Scientist: The target is a TonB C-terminal domain-containing protein from Hymenobacter: MPRTRTLLALTILSVQRLLAQSLSAPLDAPAGEHVTALPSTQPATGDPLVYYTAEEMPTFPGGDQAFLQFIKAKVHYPDEALQRNLSGKVYIGFVVDEEGRILDPKVVRGLGAGLDQEALRLVRIMPWWRPGRVNGRPVRVAYTLPVVFRCQ

The starting minibinder is: RGYVYIPKYHFPFDAIEALYRLAEETNDPELYRLAERLFDEADREFDREMEENPDDFDYFEVER

In silico complex, binder last:
């Protein structure tokens, strides 16, 4: 158990270090606003700041158990994917805004055979989440959700 | 029969997504290739976690 978390943490740290090197930007952000997080990639067009990690990450309303019940109640396995015995992971990225709304859902990595559309549908019908927070203030946070489909 | 698995804790793919977005904004193909490599690595680690630590995942059968 701890070994996998350690490997994932090293992956994140490696990304953070490489991003800092590529940007040549000093790490002078206030400590409480960007603790061990990547520099925010603010769009040039005046869009709100989006965090990729936060002191409090956004969560599904009602917590992990409510999230599981939502997925269980709503998810479908597309017939094409079942007929092909297609298993795998679909990664859906979206932004949880300051009010908890889900913005800009998209497939980061997909499988096809209707699975991508199903994962997008699930995210689009979700209730508003509890927003993420930095220094006690709600912020926009990017979130990547893996949905694992298995045929047996 | 189809099943869906949900990890019990957050996996940190969001940092890699940030790298993709930075690559897009800067038109930097080296950053894009780095993001691709790191995502592939994290994806393999996710698969390993499912195989080695199934108790870290919830799963359920999907109704037809």
């Amino acid at each position: 158990m701890p070994r996998t978390r350690t490997l994932l943490a090293l992956t994140i740290l490696s990304v953070q270090r490489l991003l800092a090197q590529s940007l040549s930007a000093p790490l002078d952000a206030p400590a409480g606003e960007h603790v061990t997080a990547l520099p925010s990639t603010q769009p040039a067009t005046g869009d709100p700041l989006v965090y990729y990690t936060a002191e409090e990450m956004p969560t599904f309303p009602g917590g992990d158990q409510a999230f599981l019940q939502f997925i269980k109640a709503k998810v479908h396995y597309p017939d094409e994917a079942l007929q092909r015995n297609l298993s795998g992971k679909v990664y859906i990225g979206f932004v949880v805004d300051e009010e908890g709304r889900i913005l800009d859902p998209k497939v980061v990595r997909g499988l096809g055979a209707g699975l991508d559309q199903e994962a997008l549908r699930l995210v689009r019908i979700m209730p508003w989440w509890r927003p993420g927070r930095v220094n006690g203030r709600p912020v926009r946070v990017a979130y990547t959700l893996p949905v694992v489909f298995r045929c047996q | 029969r189809g099943y869906v698995y949900i990890p019990k804790y957050h996996f940190p793919f969001d940092a890699i997504e940030a790298l993709y977005r930075l690559a897009e904004e800067t038109n930097d193909p080296e950053l894009y290739r780095l993001a691709e490599r790191l995502f592939d690595e994290a994806d393999r680690e996710f698969d390993r976690e499912m195989e080695e630590n199934p108790d870290d995942f919830d799963y359920f059968e999907v109704e037809r």

Nothing here is measured; all structures and outcomes are computed predictions.

The first mutant changes binder Arg1 to His and Glu17 to Met. What happens?

Colleague: Arg1 makes a backbone hydrogen bond with target Gln152, and Glu17 a salt bridge with target Lys106. The modelled interaction gets stronger, so both substitutions are kept. His1 preserves the backbone bond, while Met17 rests against target Tyr52 and Val108. That patch may prefer a nonpolar partner, though either substitution could contribute.

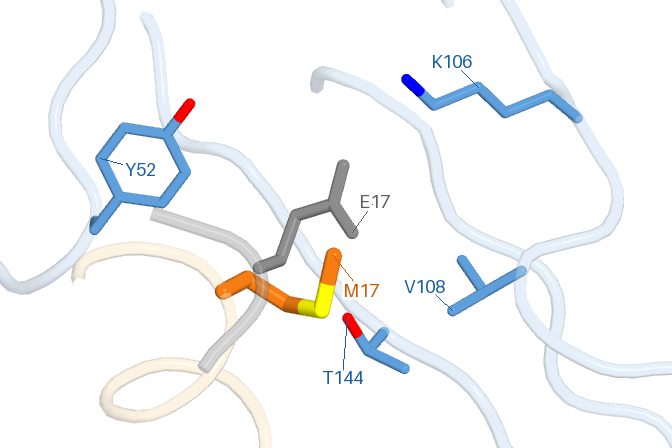
Glu17 to Met, with the old side chain gray, the new one orange, and target Tyr52, Lys106 and Val108 blue. Only one of the repeated predictions is pictured each time, with dashes for its possible hydrogen bonds; a bond that most other predictions lack is treated as absent in the text.

Scientist: What about Leu38 to Phe and Arg64 to His?

Colleague: Leu38, in the second helix, grazes target Thr11 and Val15; Arg64 grazes target His76. The pair is predicted to be harmless but no help, and is dropped. Phe38 meets target Thr11 and Ser14 and His64 brushes target Leu82, apparently adding little.

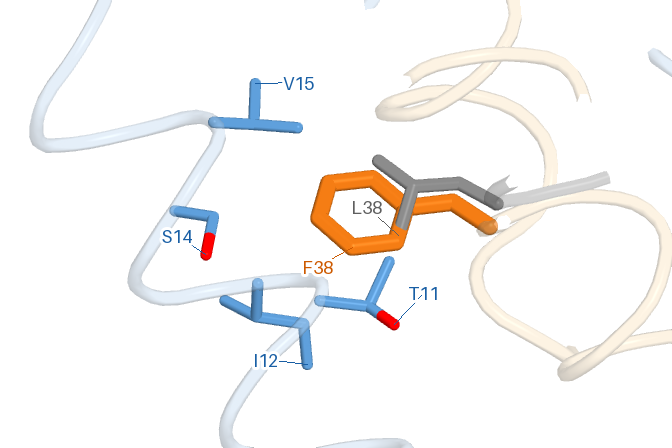
Leu38 to Phe beside target Thr11, Ser14 and Val15.

Scientist: Glu41 to Gln and Glu63 to Asn?

Colleague: Neither glutamate has a lasting target contact. The modelled interaction hardly changes, so the best design so far stands. Gln41 gains a hydrogen bond to target Thr11, perhaps merely replacing one to water, and Asn63 stays unengaged.

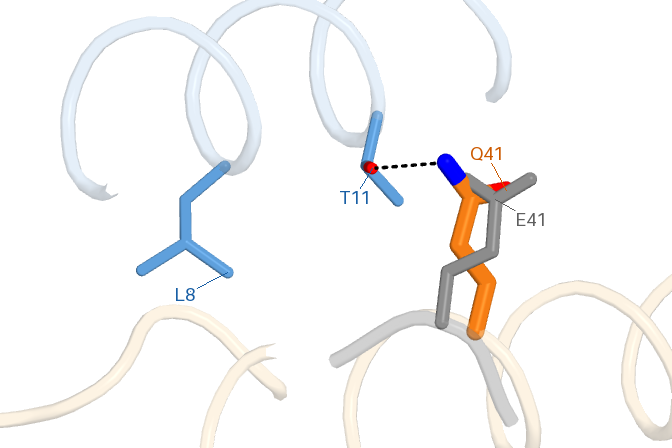
Glu41 to Gln near target Leu8 and Thr11.

Scientist: Pro12 to Leu, with Met17 to Phe?

Colleague: Loop residue Pro12 touches target Ile12, and Met17 target Tyr52 and Val108. This mutant is predicted to be harmful and is discarded. Leu12 moves to target Leu8, while Phe17 leaves Tyr52 and contacts target Gly93, Phe94, Val108 and Ala142. The ring may fit less well than flexible methionine, or the loop may need proline's stiffness.

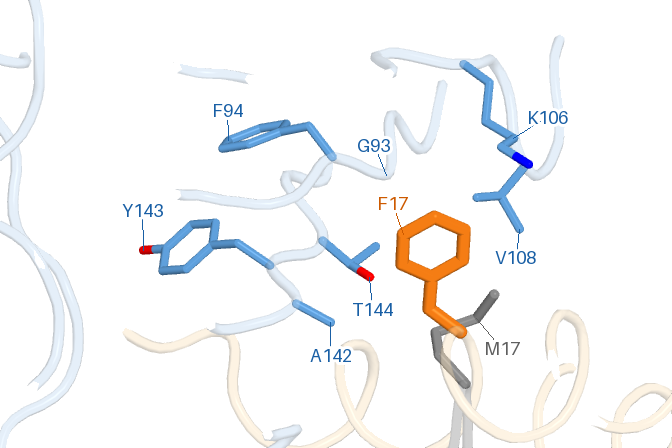
Met17 to Phe among target Gly93, Phe94, Val108 and Ala142.

Scientist: How do Ile6 to Leu and Arg21 to Asp fare?

Colleague: Ile6, on the first strand, lies against target Phe67, Leu68 and Ile71; Arg21, on the first helix, against target Tyr52. They are predicted to be helpful together and carry forward. Leu6 retains Phe67 and Ile71, and Asp21 adds a hydrogen bond to Tyr52. A carboxylate suits a tyrosine hydroxyl, which may explain part of the gain.

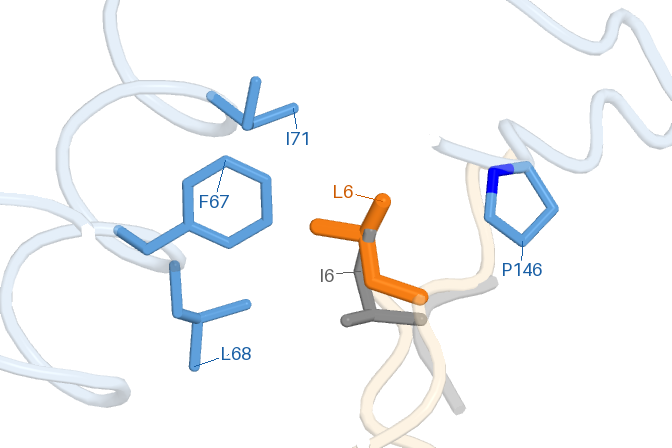
Ile6 to Leu beside target Phe67, Leu68 and Ile71.

Scientist: Gly2 to Asp and Ala42 to Ile?

Colleague: Gly2 skims target Tyr77, Leu82 and Arg150, while Ala42 has no steady partner. The modelled interaction gets much weaker, and neither is kept. Neither new residue engages the target, the binder shifts, and its first strand loses backbone bonds to target Arg150 and Gln152. Position 2 may lack room for a side chain, or Ile42 may disturb the binder's fold.

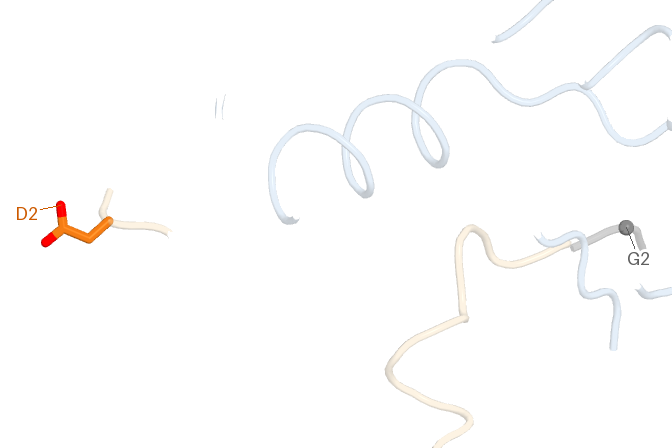
Gly2 to Asp, with the old binder overlaid on the new pose and no target residue near enough to draw.

Scientist: Tyr9 to Val and Phe13 to Tyr?

Colleague: Tyr9 just reaches target Thr4, and Phe13 sits on target Tyr91 and Thr144. The pair is predicted to be harmful and is left out. Tyr13 adds a hydrogen bond to Tyr91, but Val9 has no stable contact, and binder His10 loses target Met57 and its bond to target Tyr143. A disturbed loop may outweigh the new bond.

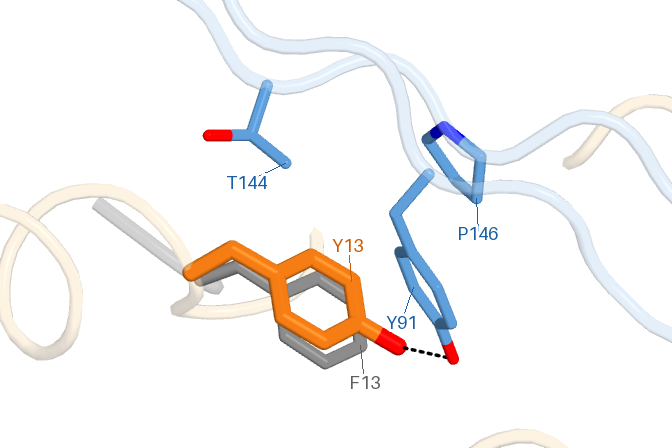
Phe13 to Tyr near target Tyr91 and Thr144.

Scientist: Asp14 to Pro and Ala18 to Gly?

Colleague: Both original residues lean on target Tyr52. The modelled interaction weakens, so they stay. Pro14 and Gly18 make only glancing contacts, and binder Met17 loses Tyr52. Lost packing or a less stable first helix could be responsible.

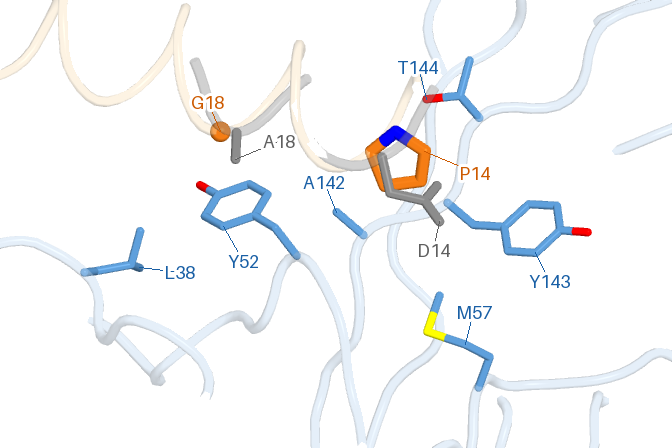
Asp14 to Pro and Ala18 to Gly near target Tyr52, Ala142 and Thr144.

Scientist: What of Pro12 to Met and Asp21 to Phe?

Colleague: Pro12 now touches target Leu8, and Asp21 hydrogen-bonds to target Tyr52. This mutant is predicted to be very harmful and is rejected. Met12 grazes target Val15 and Leu19, while Phe21 trades Tyr52 for target Pro39. Losing that bond plausibly hurts, though both mutants replacing Pro12 have done poorly.

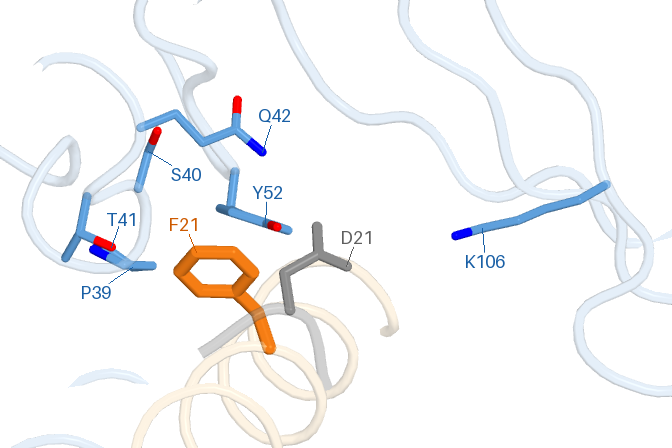
Asp21 to Phe with target Pro39 and Tyr52.

Scientist: Asp43 to Ser and Asp47 to Ser?

Colleague: From the second helix, both aspartates form salt bridges with target Lys89, and Asp43 also hydrogen-bonds to target Tyr91. With serines the modelled interaction is far weaker, so the aspartates remain. Both serines still hydrogen-bond to Lys89, and Ser43 to Tyr91, suggesting that the negative charge is what matters.

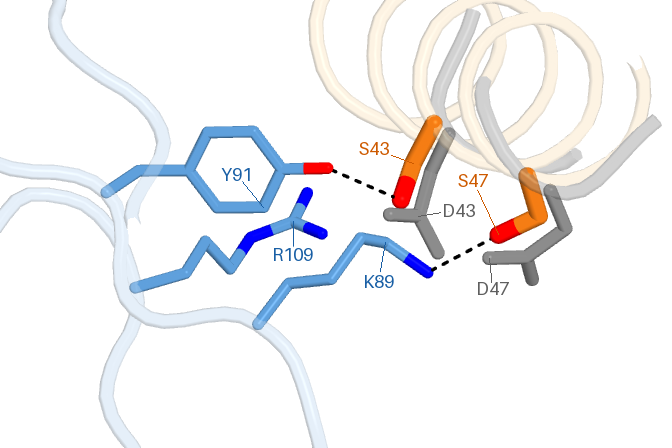
Asp43 to Ser and Asp47 to Ser beside target Lys89 and Tyr91.

Scientist: Met50 to Asp and Phe60 to Trp?

Colleague: Met50 covers target Val148, and Phe60, on the second strand, nestles among target Leu68, Ile71, Lys72 and Val75. The predicted harm is large, and both substitutions are dropped. Asp50 gains a salt bridge to target Arg150, but Trp60 retains only Lys72, the binder moves, and backbone bonds to target Arg150 and Gln152 vanish. Tryptophan may be too bulky, and aspartate is a poor replacement for nonpolar packing.

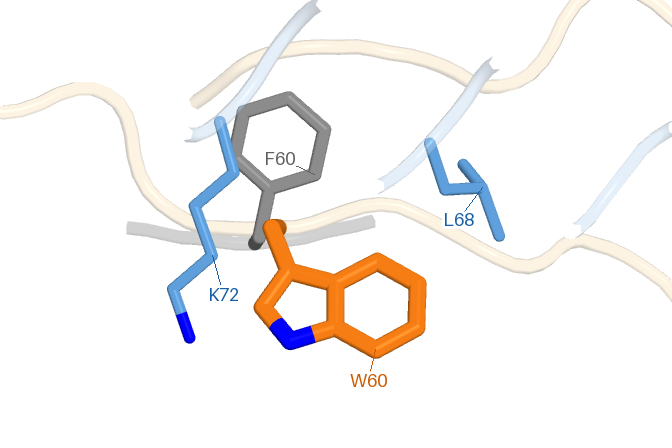
Phe60 to Trp near target Leu68 and Lys72, with the old binder overlaid on the new pose.

Scientist: Asp40 to Glu and Val62 to Thr?

Colleague: Asp40 forms a salt bridge with target Arg109, and Val62 contacts target Val75, His76 and Tyr77. The modelled interaction gets weaker, leaving the best design so far unchanged. Glu40 loses the bridge and Thr62 loses His76. Length may matter at 40 and nonpolar character at 62.

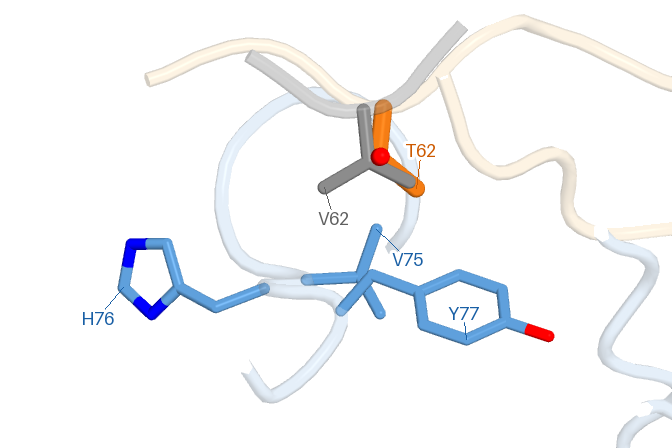
Val62 to Thr beside target Val75, His76 and Tyr77.

Scientist: His10 to Met and Phe11 to Asn?

Colleague: In the loop, His10 touches target Met57 and hydrogen-bonds to target Tyr143; Phe11 has no consistent partner. This pair is predicted to be severely harmful and is discarded. Met10 only brushes target Gln16, Asn11 stays unengaged, and the binder shifts, losing backbone bonds to target Arg150 and Gln152. His10 may anchor the loop, though Phe11 could also shape it.

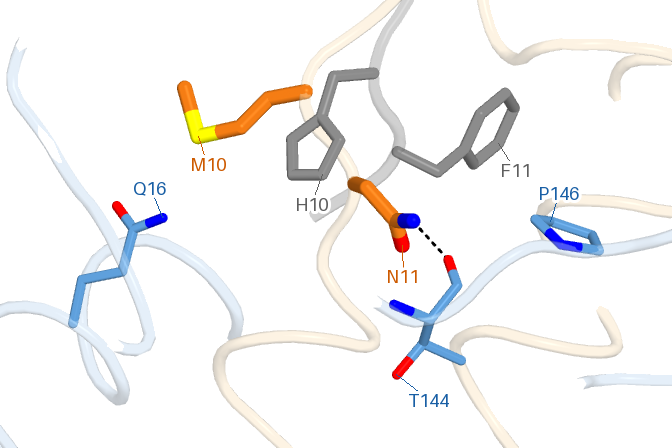
His10 to Met and Phe11 to Asn near target Gln16, Thr144 and Pro146, with the old binder overlaid on the new pose.

Scientist: Ala15 to Gln, with Ala18 to Gly?

Colleague: Ala15 has no steady contact, and Ala18 rests on target Tyr52. The modelled interaction strengthens, and both are kept. Gln15 and Gly18 only skim Tyr52, with Gln15 also near target Thr53. However, the binder repositions, and its Asp14 leaves Tyr52 to pack against target Ala142 and Tyr143 and bond to the backbone of target Thr144. The benefit may therefore be indirect.

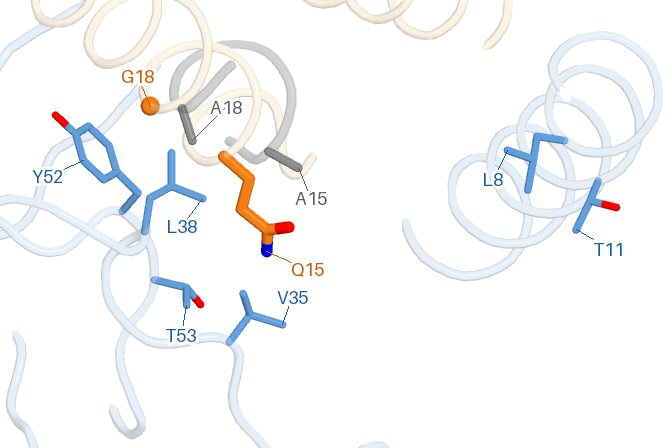
Ala15 to Gln and Ala18 to Gly near target Tyr52 and Thr53.

Scientist: His1 to Arg and Phe46 to Met?

Colleague: His1 pairs with the backbone of target Gln152, and Phe46 spans target Lys89, Pro146 and Val148. The mutant is predicted to be harmless, with no gain, and is not adopted. Arg1 keeps the backbone bond, and Met46 keeps Lys89 and Pro146, so another large nonpolar residue seems adequate.

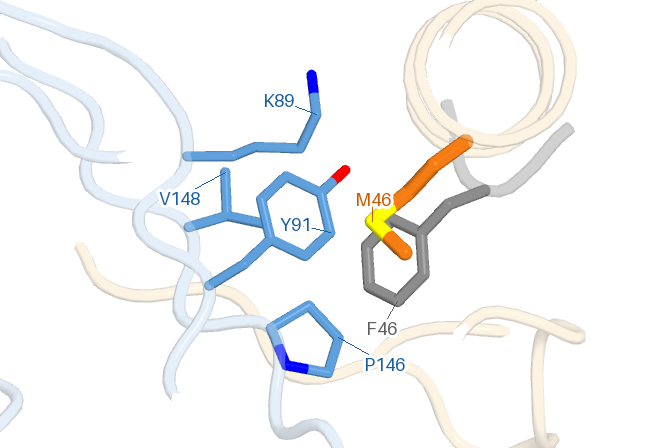
Phe46 to Met beside target Lys89, Pro146 and Val148.

Scientist: And His1 to Arg with Asp14 to Ser?

Colleague: His1 has that same backbone bond; Asp14 touches target Ala142 and Tyr143 and bonds to both backbone and side chain of target Thr144. The modelled interaction weakens, so neither is retained. Arg1 again keeps its bond, but the pose changes and Ser14 holds only the Thr144 backbone. Serine is probably too short to do everything aspartate does.

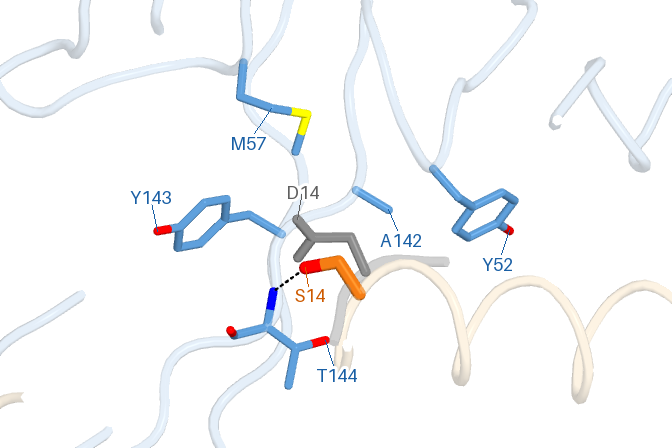
Asp14 to Ser near target Ala142, Tyr143 and Thr144.

Scientist: Asp14 to Asn and Arg48 to Asn?

Colleague: Asp14 has the contacts just described, and Arg48 has no lasting one. The pair is predicted to be harmful and is dropped. Asn48 stays unengaged. Asn14 keeps the bonds to target Thr144 but loses target Ala142, and binder His10 loses its bond to target Tyr143. Every mutant replacing Asp14 fares worse, hinting that its carboxylate matters, though none changes it alone.

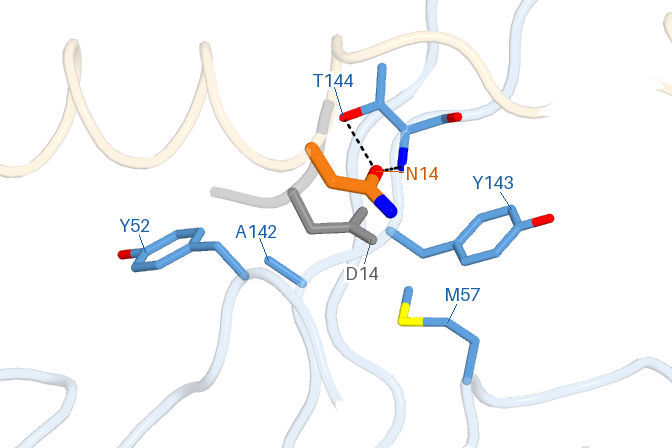
Asp14 to Asn near target Ala142, Tyr143 and Thr144.

Scientist: Which design is best overall?

Colleague: The one carrying Arg1 to His, Ile6 to Leu, Ala15 to Gln, Glu17 to Met, Ala18 to Gly and Arg21 to Asp. Its modelled interaction is far stronger than the starting design's, and its interface is confidently predicted: HGYVYLPKYHFPFDQIMGLYDLAEETNDPELYRLAERLFDEADREFDREMEENPDDFDYFEVER

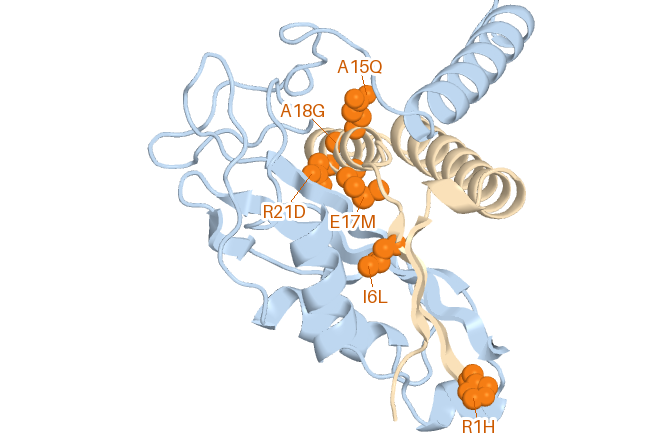
The final complex, with the target pale blue, the binder pale orange and the changed side chains as orange spheres.

Scientist: What does this target want from a binder?

Colleague: The predictions favor a strand whose residues 1, 3 and 5 pair with the backbone of target Gln152, Arg150 and Val148. They favor nonpolar side chains at binder positions 4, 6, 60 and 62 along target Phe67 to Tyr77, at 46 and 50 around target Pro146 and Val148, and at 13, 17 and 39 around target Tyr91 and Val108.

Among polar contacts, they favor binder Asp43 and Asp47 facing target Lys89, Glu36 and Asp40 facing target Arg109, Asp14 at target Thr144, Asp21 at target Tyr52, and His10 at target Tyr143.

Paired substitutions leave individual blame uncertain, but the predictions argue against neutralizing those aspartates, replacing binder Gly2, His10 or Pro12, enlarging Met17 or Phe60, or putting a charge at position 50.